# Replacements in an antibody Fv against FluMu protein gp41

The target was Mu-like prophage FluMu protein gp41 from Gallibacterium: MDKLLLGITYQNHVHYHFDVLPLTLAGECQAMEVIENLGLHDIDTLNYQQQRLVELAYLAQQMTIEGIPRDVLTPEFLFNALTTDDYVLINEKIADMRKKRIDAGANQASNSVD

The starting Fv, numbered sequentially along each chain, was: VH: QVQLQESGPGLVKPSETLSLTCTVSGFSITESASHWVRQAPGKGLEWLGVIFYDGTTSYNTPFTSRLTISVDTSKNQFSLKLSSVTAADTAVYYCARYDKSGRFHWGQGTLVTVSS VL: EIVLTQSPDFQSVTPKEKVTITCRASQSIFFYLHWYQQKPDQSPKLLIKHASTLQSGIPSRFSGSGSGTDFTLTINSLEAEDAATYYCQQRLYIPETFGQGTKLEIK

Modelled complex:
């Protein structure tokens, strides 16, 4: 379990421990539903904050924070609670996890598509 | 009638600052984000950066130290400044915007050559 | 930064044939991929947004598919006017990035 740099405040406590998860089809659908419910489905028409909320809808499905229920990890909660330092760290850990899983599955890496 | 038009010098000396302005007509620059994209001769498209209507900017990583995008709402214009240019900065520069309906509008592009 | 890799770089094609161009992302961009057509000395033209949504005024022979990291632009019966360079673009993550382009020529 990895540790945030600055942590997230929830119910007057700072939470530091997090895990990253691969994005499942179910997680993707959940993020898309959240995005549609917020009226943010056309990324081309969004302002900066709205575009960040779209990114955070997908990020929320790829992480857990110890001591914070998953239904609390909404895009709006993360937008207000997640520091820039920790945002970068979480995305780095997601990229690392993805690379490790791909490498572990490739005893003989699949040949390039021809 | 939405139109975007780039303007500025077509020739810039190495180490100087490239400066371009995009004049927007047909809608307000405060309604959507404004982008700069460039294309070196014979090369692909390269996204430079964006300014959102709240003044927030984001720049492509290689340009973070050299690029400034700004807006002048009174003239309905947004601008690009790229400092310390080299021959590698020779390109056609496009301004571009999405409107509220999600339609994408490009300027016709302006060639800027960096040469002694 | 998200790298978009297109295939092929160049293709010489016969009219009426089906053409397939691929775009592969270095990490998932879900469906936030756009396709552009650019003819010589012209600005790029948006064909498809969000992987598969055909834009108004674009001929129905153009279609897009894919999600995640693998995307395809298909031209189902190539016409001479389709000779152009095609680019994919991702819009989800900053910096926004383009593929290197695929040039189609008519035999």
């Amino acid at each position: 379990m990895d540790k945030l740099l600055l942590g997230i405040t929830y119910q007057n406590h700072v939470h530091y421990h997090f895990d990253v998860l691969p994005l499942t089809l179910a997680g993707e659908c959940q993020a898309m539903e959240v995005i549609e419910n917020l009226g943010l489905h056309d990324i081309d028409t969004l302002n900066y904050q709205q575009q960040r909320l779209v990114e955070l809808a997908y990020l929320a499905q790829q992480m857990t924070i110890e001591g914070i229920p998953r239904d609390v990890l909404t895009p709006e909660f993360l937008f207000n609670a997640l520091t820039t330092d920790d945002y970068v760290l979480i995305n780095e850990k997601i990229a690392d996890m993805r690379k490790k899983r791909i490498d572990a599955g490739a005893n003989q890496a699949s040949n390039s598509v021809d | 009638q939405v139109q975007l038009q780039e303007s500025g010098p077509g020739l810039v000396k190495p180490s100087e600052t490239l400066s371009l302005t995009c004049t927007v007509s047909g809608f307000s620059i405060t309604e959507s984000a404004s982008h700069w994209v460039r294309q070196a001769p014979g090369k692909g498209l390269e996204w430079l950066g964006v300014i959102f209507y709240d003044g927030t900017t984001s720049y492509n990583t290689p340009f973070t130290s050299r690029l400034t995008i700004s807006v002048d709402t009174s003239k309905n214009q947004f601008s690009l400044k790229l400092s310390s240019v080299t021959a590698a900065d020779t390109a056609v520069y496009y301004c571009a915007r999405y409107d509220k309906s999600g339609r994408f509008h490009w300027g016709q592009g302006t060639l800027v050559t960096v040469s002694s | 930064e998200i790298v978009l890799t297109q295939s092929p770089d160049f293709q010489s094609v016969t009219p009426k044939e089906k053409v397939t161009i691929t775009c592969r992302a270095s990490q998932s961009i879900f469906f936030y991929l756009h396709w552009y057509q650019q003819k010589p000395d012209q600005s790029p033209k948006l064909l498809i947004k969000h992987a598969s949504t055909l834009q108004s005024g674009i001929p129905s022979r153009f279609s897009g598919s894919g999600s995640g990291t693998d995307f395809t632009l298909t031209i189902n019966s190539l016409e001479a006017e389709d000779a152009a360079t095609y680019y994919c673009q991702q819009r989800l993550y900053i910096p926004e990035t383009f593929g290197q382009g695929t040039k189609l020529e008519i035999k």

All structures and binding effects described here were predicted computationally, and none was measured.

## Light-chain Phe30→Tyr

In the starting template, light-chain Phe30 of CDR-L1 rested against target Leu23, Glu28 and Tyr58. The tyrosine candidate was predicted to bind better and became the template. Its ring kept target Leu23 and Tyr58, though not Glu28, and its hydroxyl probably helped through a new hydrogen bond to target Gln62. Elsewhere, light-chain His50 gained a hydrogen bond to the target Ile43 backbone, and light-chain Leu92 traded contact with Ile43 for a backbone hydrogen bond to target Gln51.

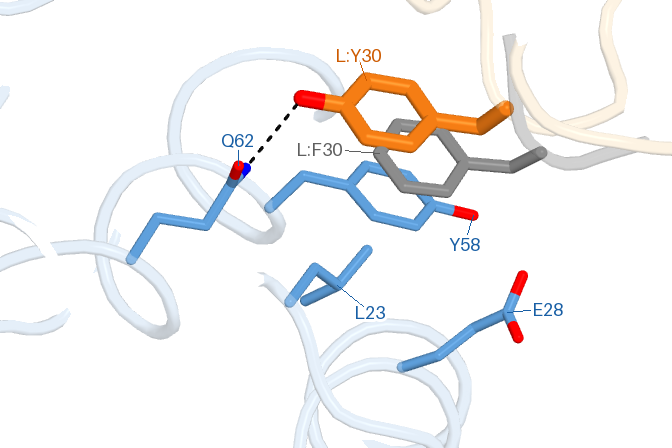
Light-chain Phe30→Tyr, with the old side chain gray, the new one orange, and target Leu23, Glu28, Tyr58 and Gln62 blue. In every panel, a dashed line is a polar contact in that particular model; the text goes by what most predictions agree on, which may be fewer bonds.

## Heavy-chain Phe52→Trp

Heavy-chain Phe52 in CDR-H2 lay against target Asn47 and Tyr48. With tryptophan, predicted affinity was essentially unchanged, and the template was kept. The indole met the same residues, suggesting that a phenyl ring already covered the useful surface.

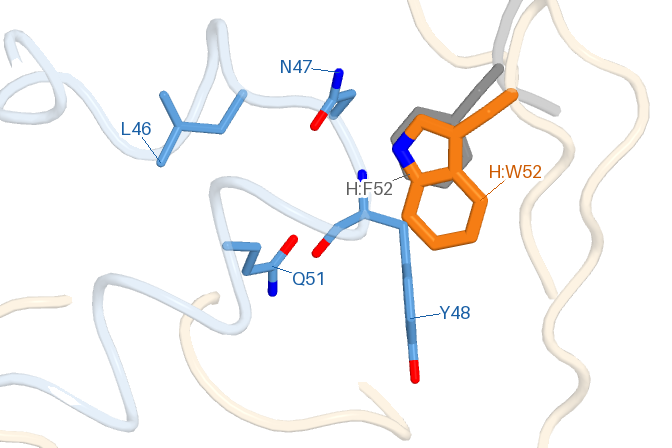
Heavy-chain Phe52→Trp beside target Leu46, Asn47, Tyr48 and Gln51.

## Light-chain Tyr32→Trp

Light-chain Tyr32 in CDR-L1 contacted target Ile43, Val54 and Tyr58 and hydrogen-bonded to the last. Computed binding went down sharply with tryptophan, so tyrosine stayed. The indole preserved those interactions and reached target His41, but light-chain His50, Arg91 and Leu92 lost hydrogen bonds to the target. Its bulk may have displaced the neighboring loops.

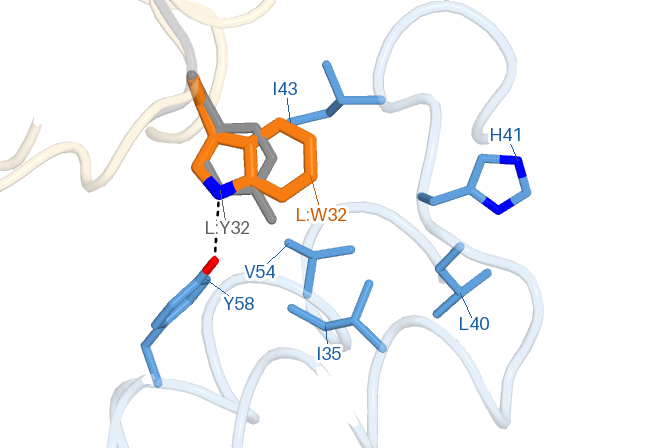
Light-chain Tyr32→Trp among target His41, Ile43, Val54 and Tyr58.

## Light-chain Tyr30→Ile

Isoleucine replaced light-chain Tyr30, which touched target Leu23 and Tyr58 and hydrogen-bonded to target Gln62. This candidate was predicted to bind far worse and was dropped. It could not be placed reliably on the target, leaving its contacts unknown. A short, branched side chain presumably could not substitute for the flat ring and its hydroxyl.

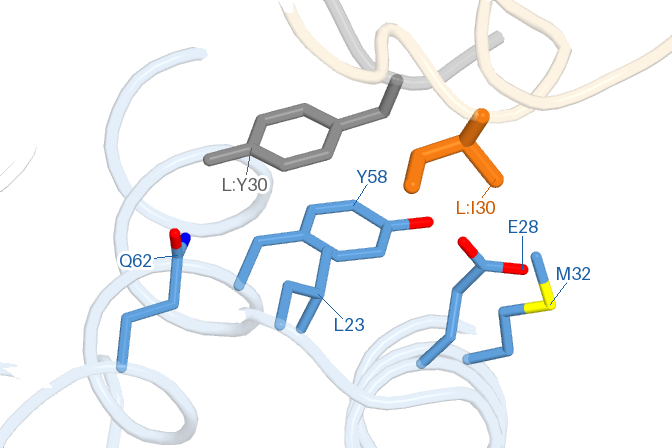
Light-chain Tyr30→Ile with target Leu23, Glu28, Met32, Tyr58 and Gln62.

## Heavy-chain Tyr98→Asn

In CDR-H3, heavy-chain Tyr98 leaned on target Asp44. Asparagine left computed binding about level and was not adopted. It still reached Asp44, although light-chain Leu92 lost its backbone hydrogen bond to target Gln51. This contact apparently did not require an aromatic ring.

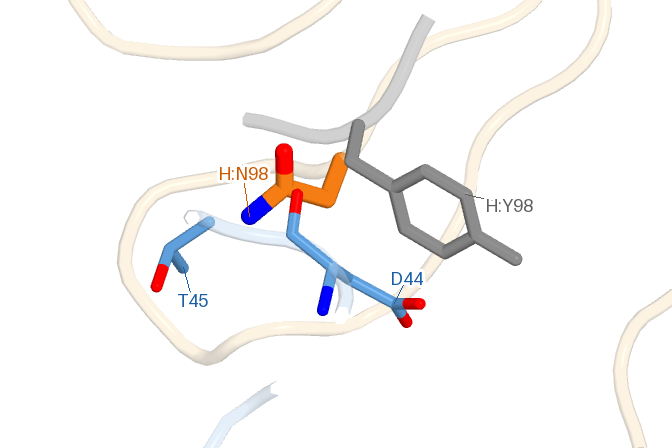
Heavy-chain Tyr98→Asn near target Asp44 and Thr45.

## Light-chain Tyr30→Met

This candidate put methionine in place of light-chain Tyr30, the partner of target Leu23, Tyr58 and Gln62. Predicted affinity was much lower, and the template retained tyrosine. No dependable model of the complex emerged. Since flexible methionine fared like branched isoleucine, the position probably favored an aromatic ring over hydrophobicity alone.

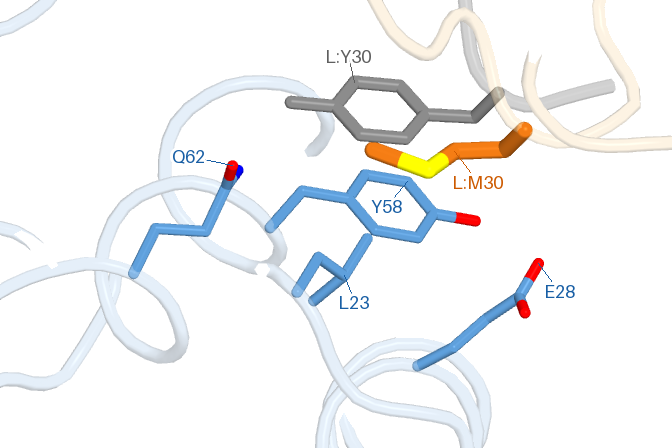
Light-chain Tyr30→Met with target Leu23, Glu28, Tyr58 and Gln62.

## Light-chain Phe31→Arg

Light-chain Phe31 in CDR-L1 sat against target Met32. Replacement with arginine was expected to enhance affinity, and this candidate became the template. Arginine maintained the Met32 contact, while light-chain Arg91 and Leu92 lost their backbone hydrogen bonds to target Gln51. These contacts did not explain the gain. Possibly a side chain with a nonpolar stem and a water-compatible tip suited the position better.

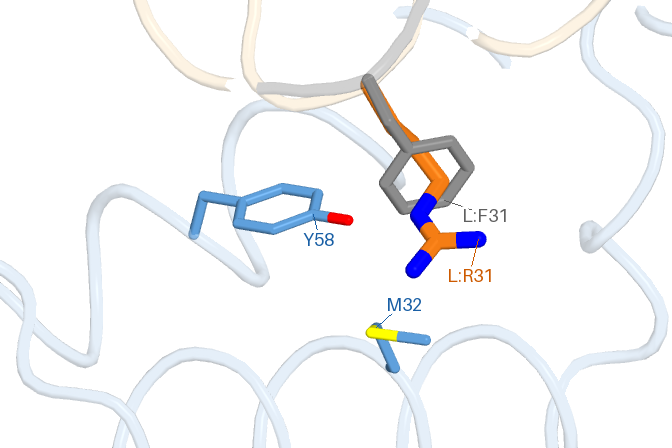
Light-chain Phe31→Arg beside target Met32 and Tyr58.

## Light-chain Tyr93→Ser

Light-chain Tyr93 in CDR-L3 lay along target Glu55. With serine, computed binding went down, and the replacement was set aside. Serine only grazed Glu55, suggesting that a hydroxyl was insufficient without the reach and surface of the ring.

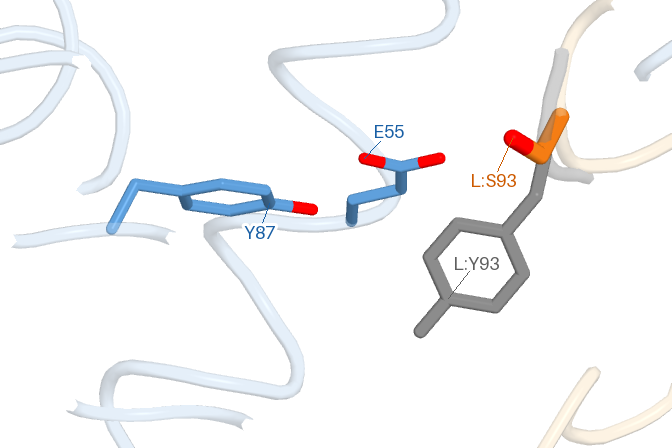
Light-chain Tyr93→Ser near target Glu55 and Tyr87.

## Light-chain Lys49→Arg

Light-chain Lys49, a framework residue, formed salt bridges with target Asp42 and Asp44. Arginine was expected to reduce affinity greatly, so lysine was kept. The salt bridges persisted and light-chain His50 gained contact with target Ile43, so the contacts left the loss unexplained. The broad guanidinium group may have fitted this acidic loop less comfortably than lysine's compact amine.

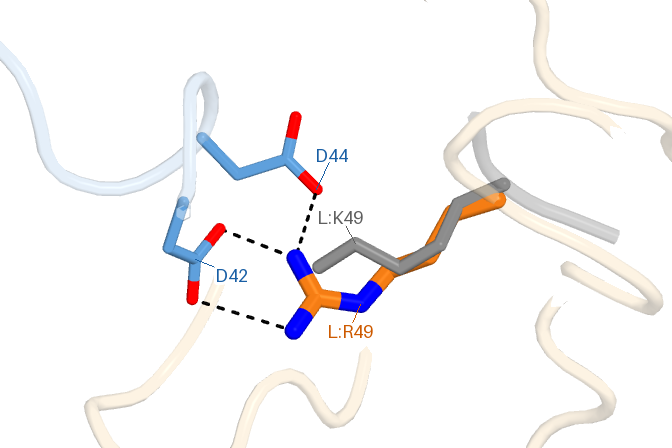
Light-chain Lys49→Arg with target Asp42 and Asp44.

## Heavy-chain Tyr53→Ile

Heavy-chain Tyr53 in CDR-H2 rested on target Asn47 and hydrogen-bonded to both it and target Gln50. The isoleucine candidate was predicted to bind worse and was not carried forward. Isoleucine made no lasting target contact, probably because it was too short and had no polar group to offer these amides.

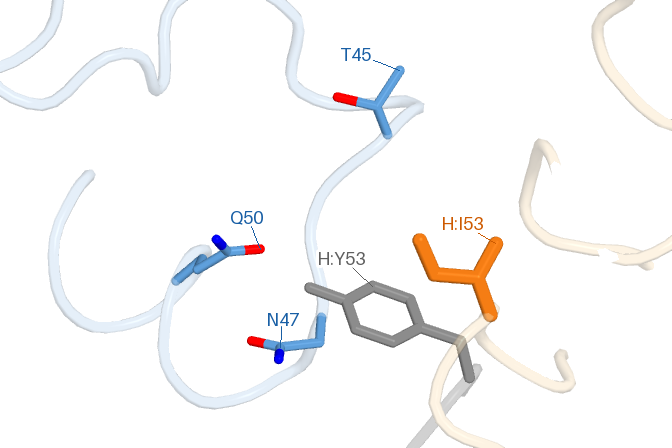
Heavy-chain Tyr53→Ile near target Thr45, Asn47 and Gln50.

## Heavy-chain Lys100→Gln

Heavy-chain Lys100 in CDR-H3 made only glancing contact with target Thr45. Predicted affinity was lower with glutamine, and the template stood. Glutamine had no persistent target partner, but so small a contact change hardly explained the result. Removing a positive charge may have weakened longer-range attraction to target Asp42 and Asp44.

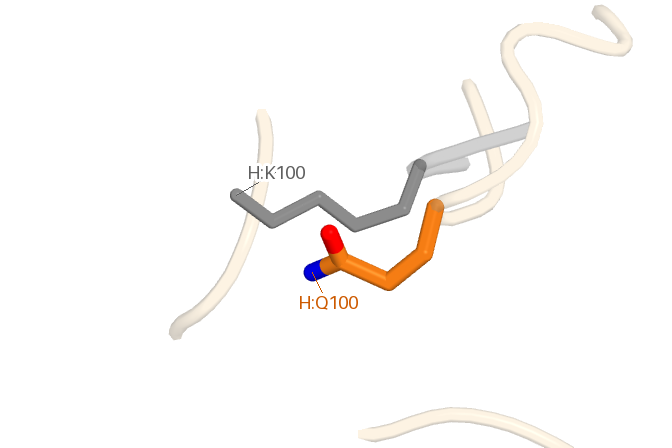
Heavy-chain Lys100→Gln, with no target residue close enough to be drawn.

## Light-chain Tyr32→Gly

Glycine removed the side chain of light-chain Tyr32, which covered target Ile43, Val54 and Tyr58 and hydrogen-bonded to Tyr58. Computed binding went down steeply, leaving the template unchanged. The bound arrangement was too uncertain to assign contacts. Glycine likely left this hydrophobic patch uncovered and loosened the loop. Together with the tryptophan result, this suggested a site sized for tyrosine.

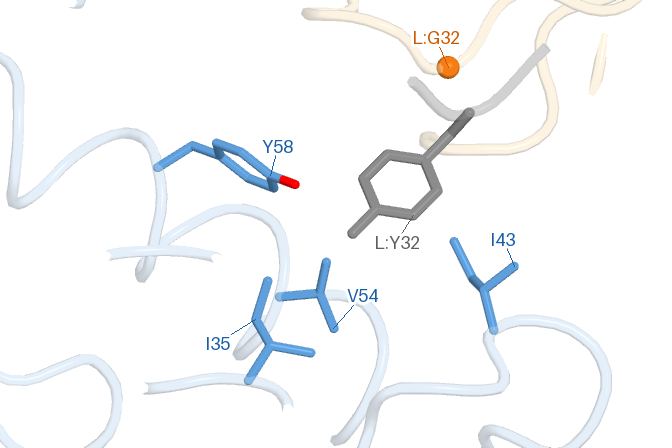
Light-chain Tyr32→Gly among target Ile35, Ile43, Val54 and Tyr58.

## Heavy-chain Ala33→Asn

Heavy-chain Ala33 in CDR-H1 had no consistent contact with the target. The asparagine candidate was predicted to bind far better and became the template. Its amide hydrogen-bonded to the backbone of target Asp44 and Leu46, probably securing a loop that alanine's methyl group could not engage.

Other contacts shifted too. Heavy-chain Asp54 gained a hydrogen bond to target Asn47, and the backbone of light-chain Leu92 bonded to target Arg52. Light-chain His50 settled against target Ile43, while light-chain Arg91 lost its packing against target Asp44 but kept the salt bridge.

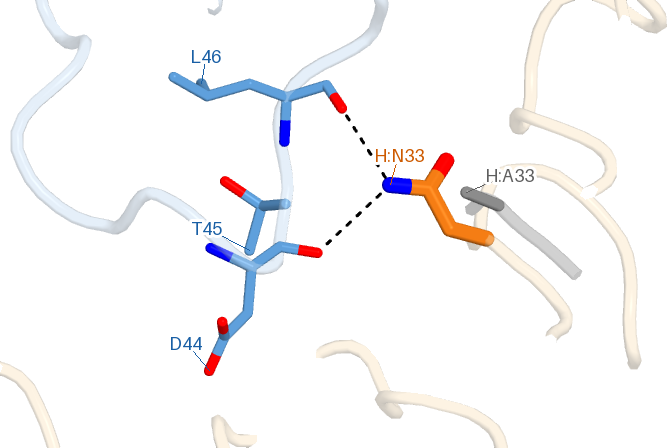
Heavy-chain Ala33→Asn beside target Asp44, Thr45 and Leu46.

## Heavy-chain Tyr53→Thr

In this template, heavy-chain Tyr53 contacted target Leu46 and Asn47 and hydrogen-bonded to target Asn47 and Gln50. Threonine was expected to reduce affinity and was not retained. It merely brushed Asn47, and hydrogen bonds were also lost between heavy-chain Asn33 and target Asp44 and between heavy-chain Asp54 and target Asn47. As with isoleucine, insufficient reach was the likely problem, which a hydroxyl did not remedy.

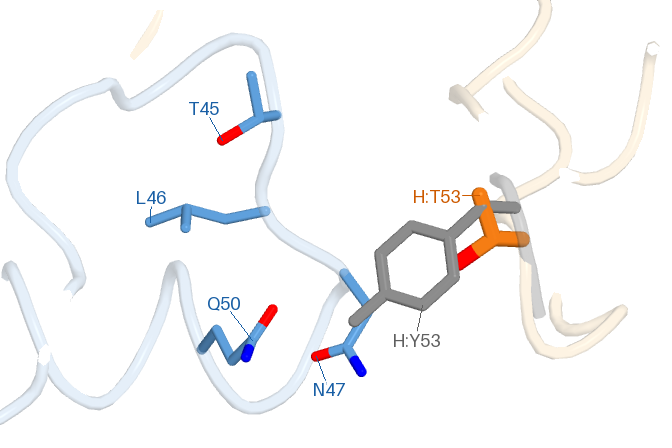
Heavy-chain Tyr53→Thr with target Thr45, Leu46, Asn47 and Gln50.

## Light-chain Ile29→Val

Light-chain Ile29 in CDR-L1 made no sustained contact with the target. The valine candidate was predicted to bind about equally well, and the template was kept. Valine likewise found no regular target partner, so losing a methylene group presumably mattered little to the interface.

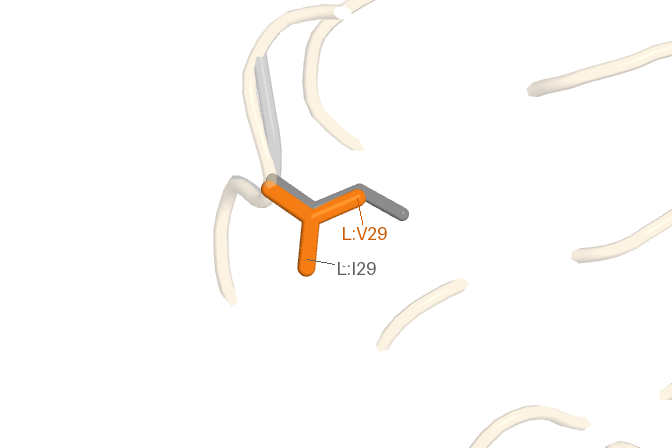
Light-chain Ile29→Val, with no target residue close enough to be drawn.

## Light-chain Phe30→Tyr and Phe31→Arg with heavy-chain Ala33→Asn

The best candidate overall carried these three replacements. Its predicted affinity was much higher than that of the starting Fv, and its interface was modelled with confidence.

Its sequence was: VH: QVQLQESGPGLVKPSETLSLTCTVSGFSITESNSHWVRQAPGKGLEWLGVIFYDGTTSYNTPFTSRLTISVDTSKNQFSLKLSSVTAADTAVYYCARYDKSGRFHWGQGTLVTVSS VL: EIVLTQSPDFQSVTPKEKVTITCRASQSIYRYLHWYQQKPDQSPKLLIKHASTLQSGIPSRFSGSGSGTDFTLTINSLEAEDAATYYCQQRLYIPETFGQGTKLEIK

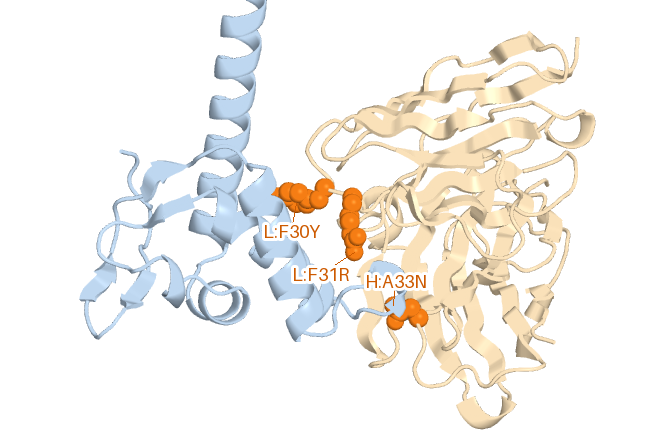
The whole final complex, with the target pale blue, the Fv pale orange and the side chains that differ from the start as orange spheres.

## What the predictions favored against gp41

Along the target stretch from Asp42 to Gln50, the predictions favored well-placed polar groups. Light-chain Lys49 and Arg91 supplied positive charge to the acidic loop, and light-chain His34 and His50 added hydrogen bonds. Heavy-chain position 33 benefited greatly from a short amide that reached the target backbone, while heavy-chain position 53 preferred tyrosine's long reach to target Asn47 and Gln50.

Around target Tyr58, the predictions favored tyrosine at light-chain positions 30 and 32, where it combined ring packing with hydrogen bonding. They also preferred light-chain Tyr93 against target Glu55 and, for less evident reasons, light-chain Arg31 and heavy-chain Lys100.

The replacements most to avoid were aliphatic residues at light-chain position 30, tryptophan or glycine at light-chain position 32, and arginine at light-chain position 49. Shortening heavy-chain Tyr53 or light-chain Tyr93, or neutralizing heavy-chain Lys100, also lowered predicted affinity, though less severely. Heavy-chain positions 52 and 98 and light-chain position 29 each tolerated the one alternative tried.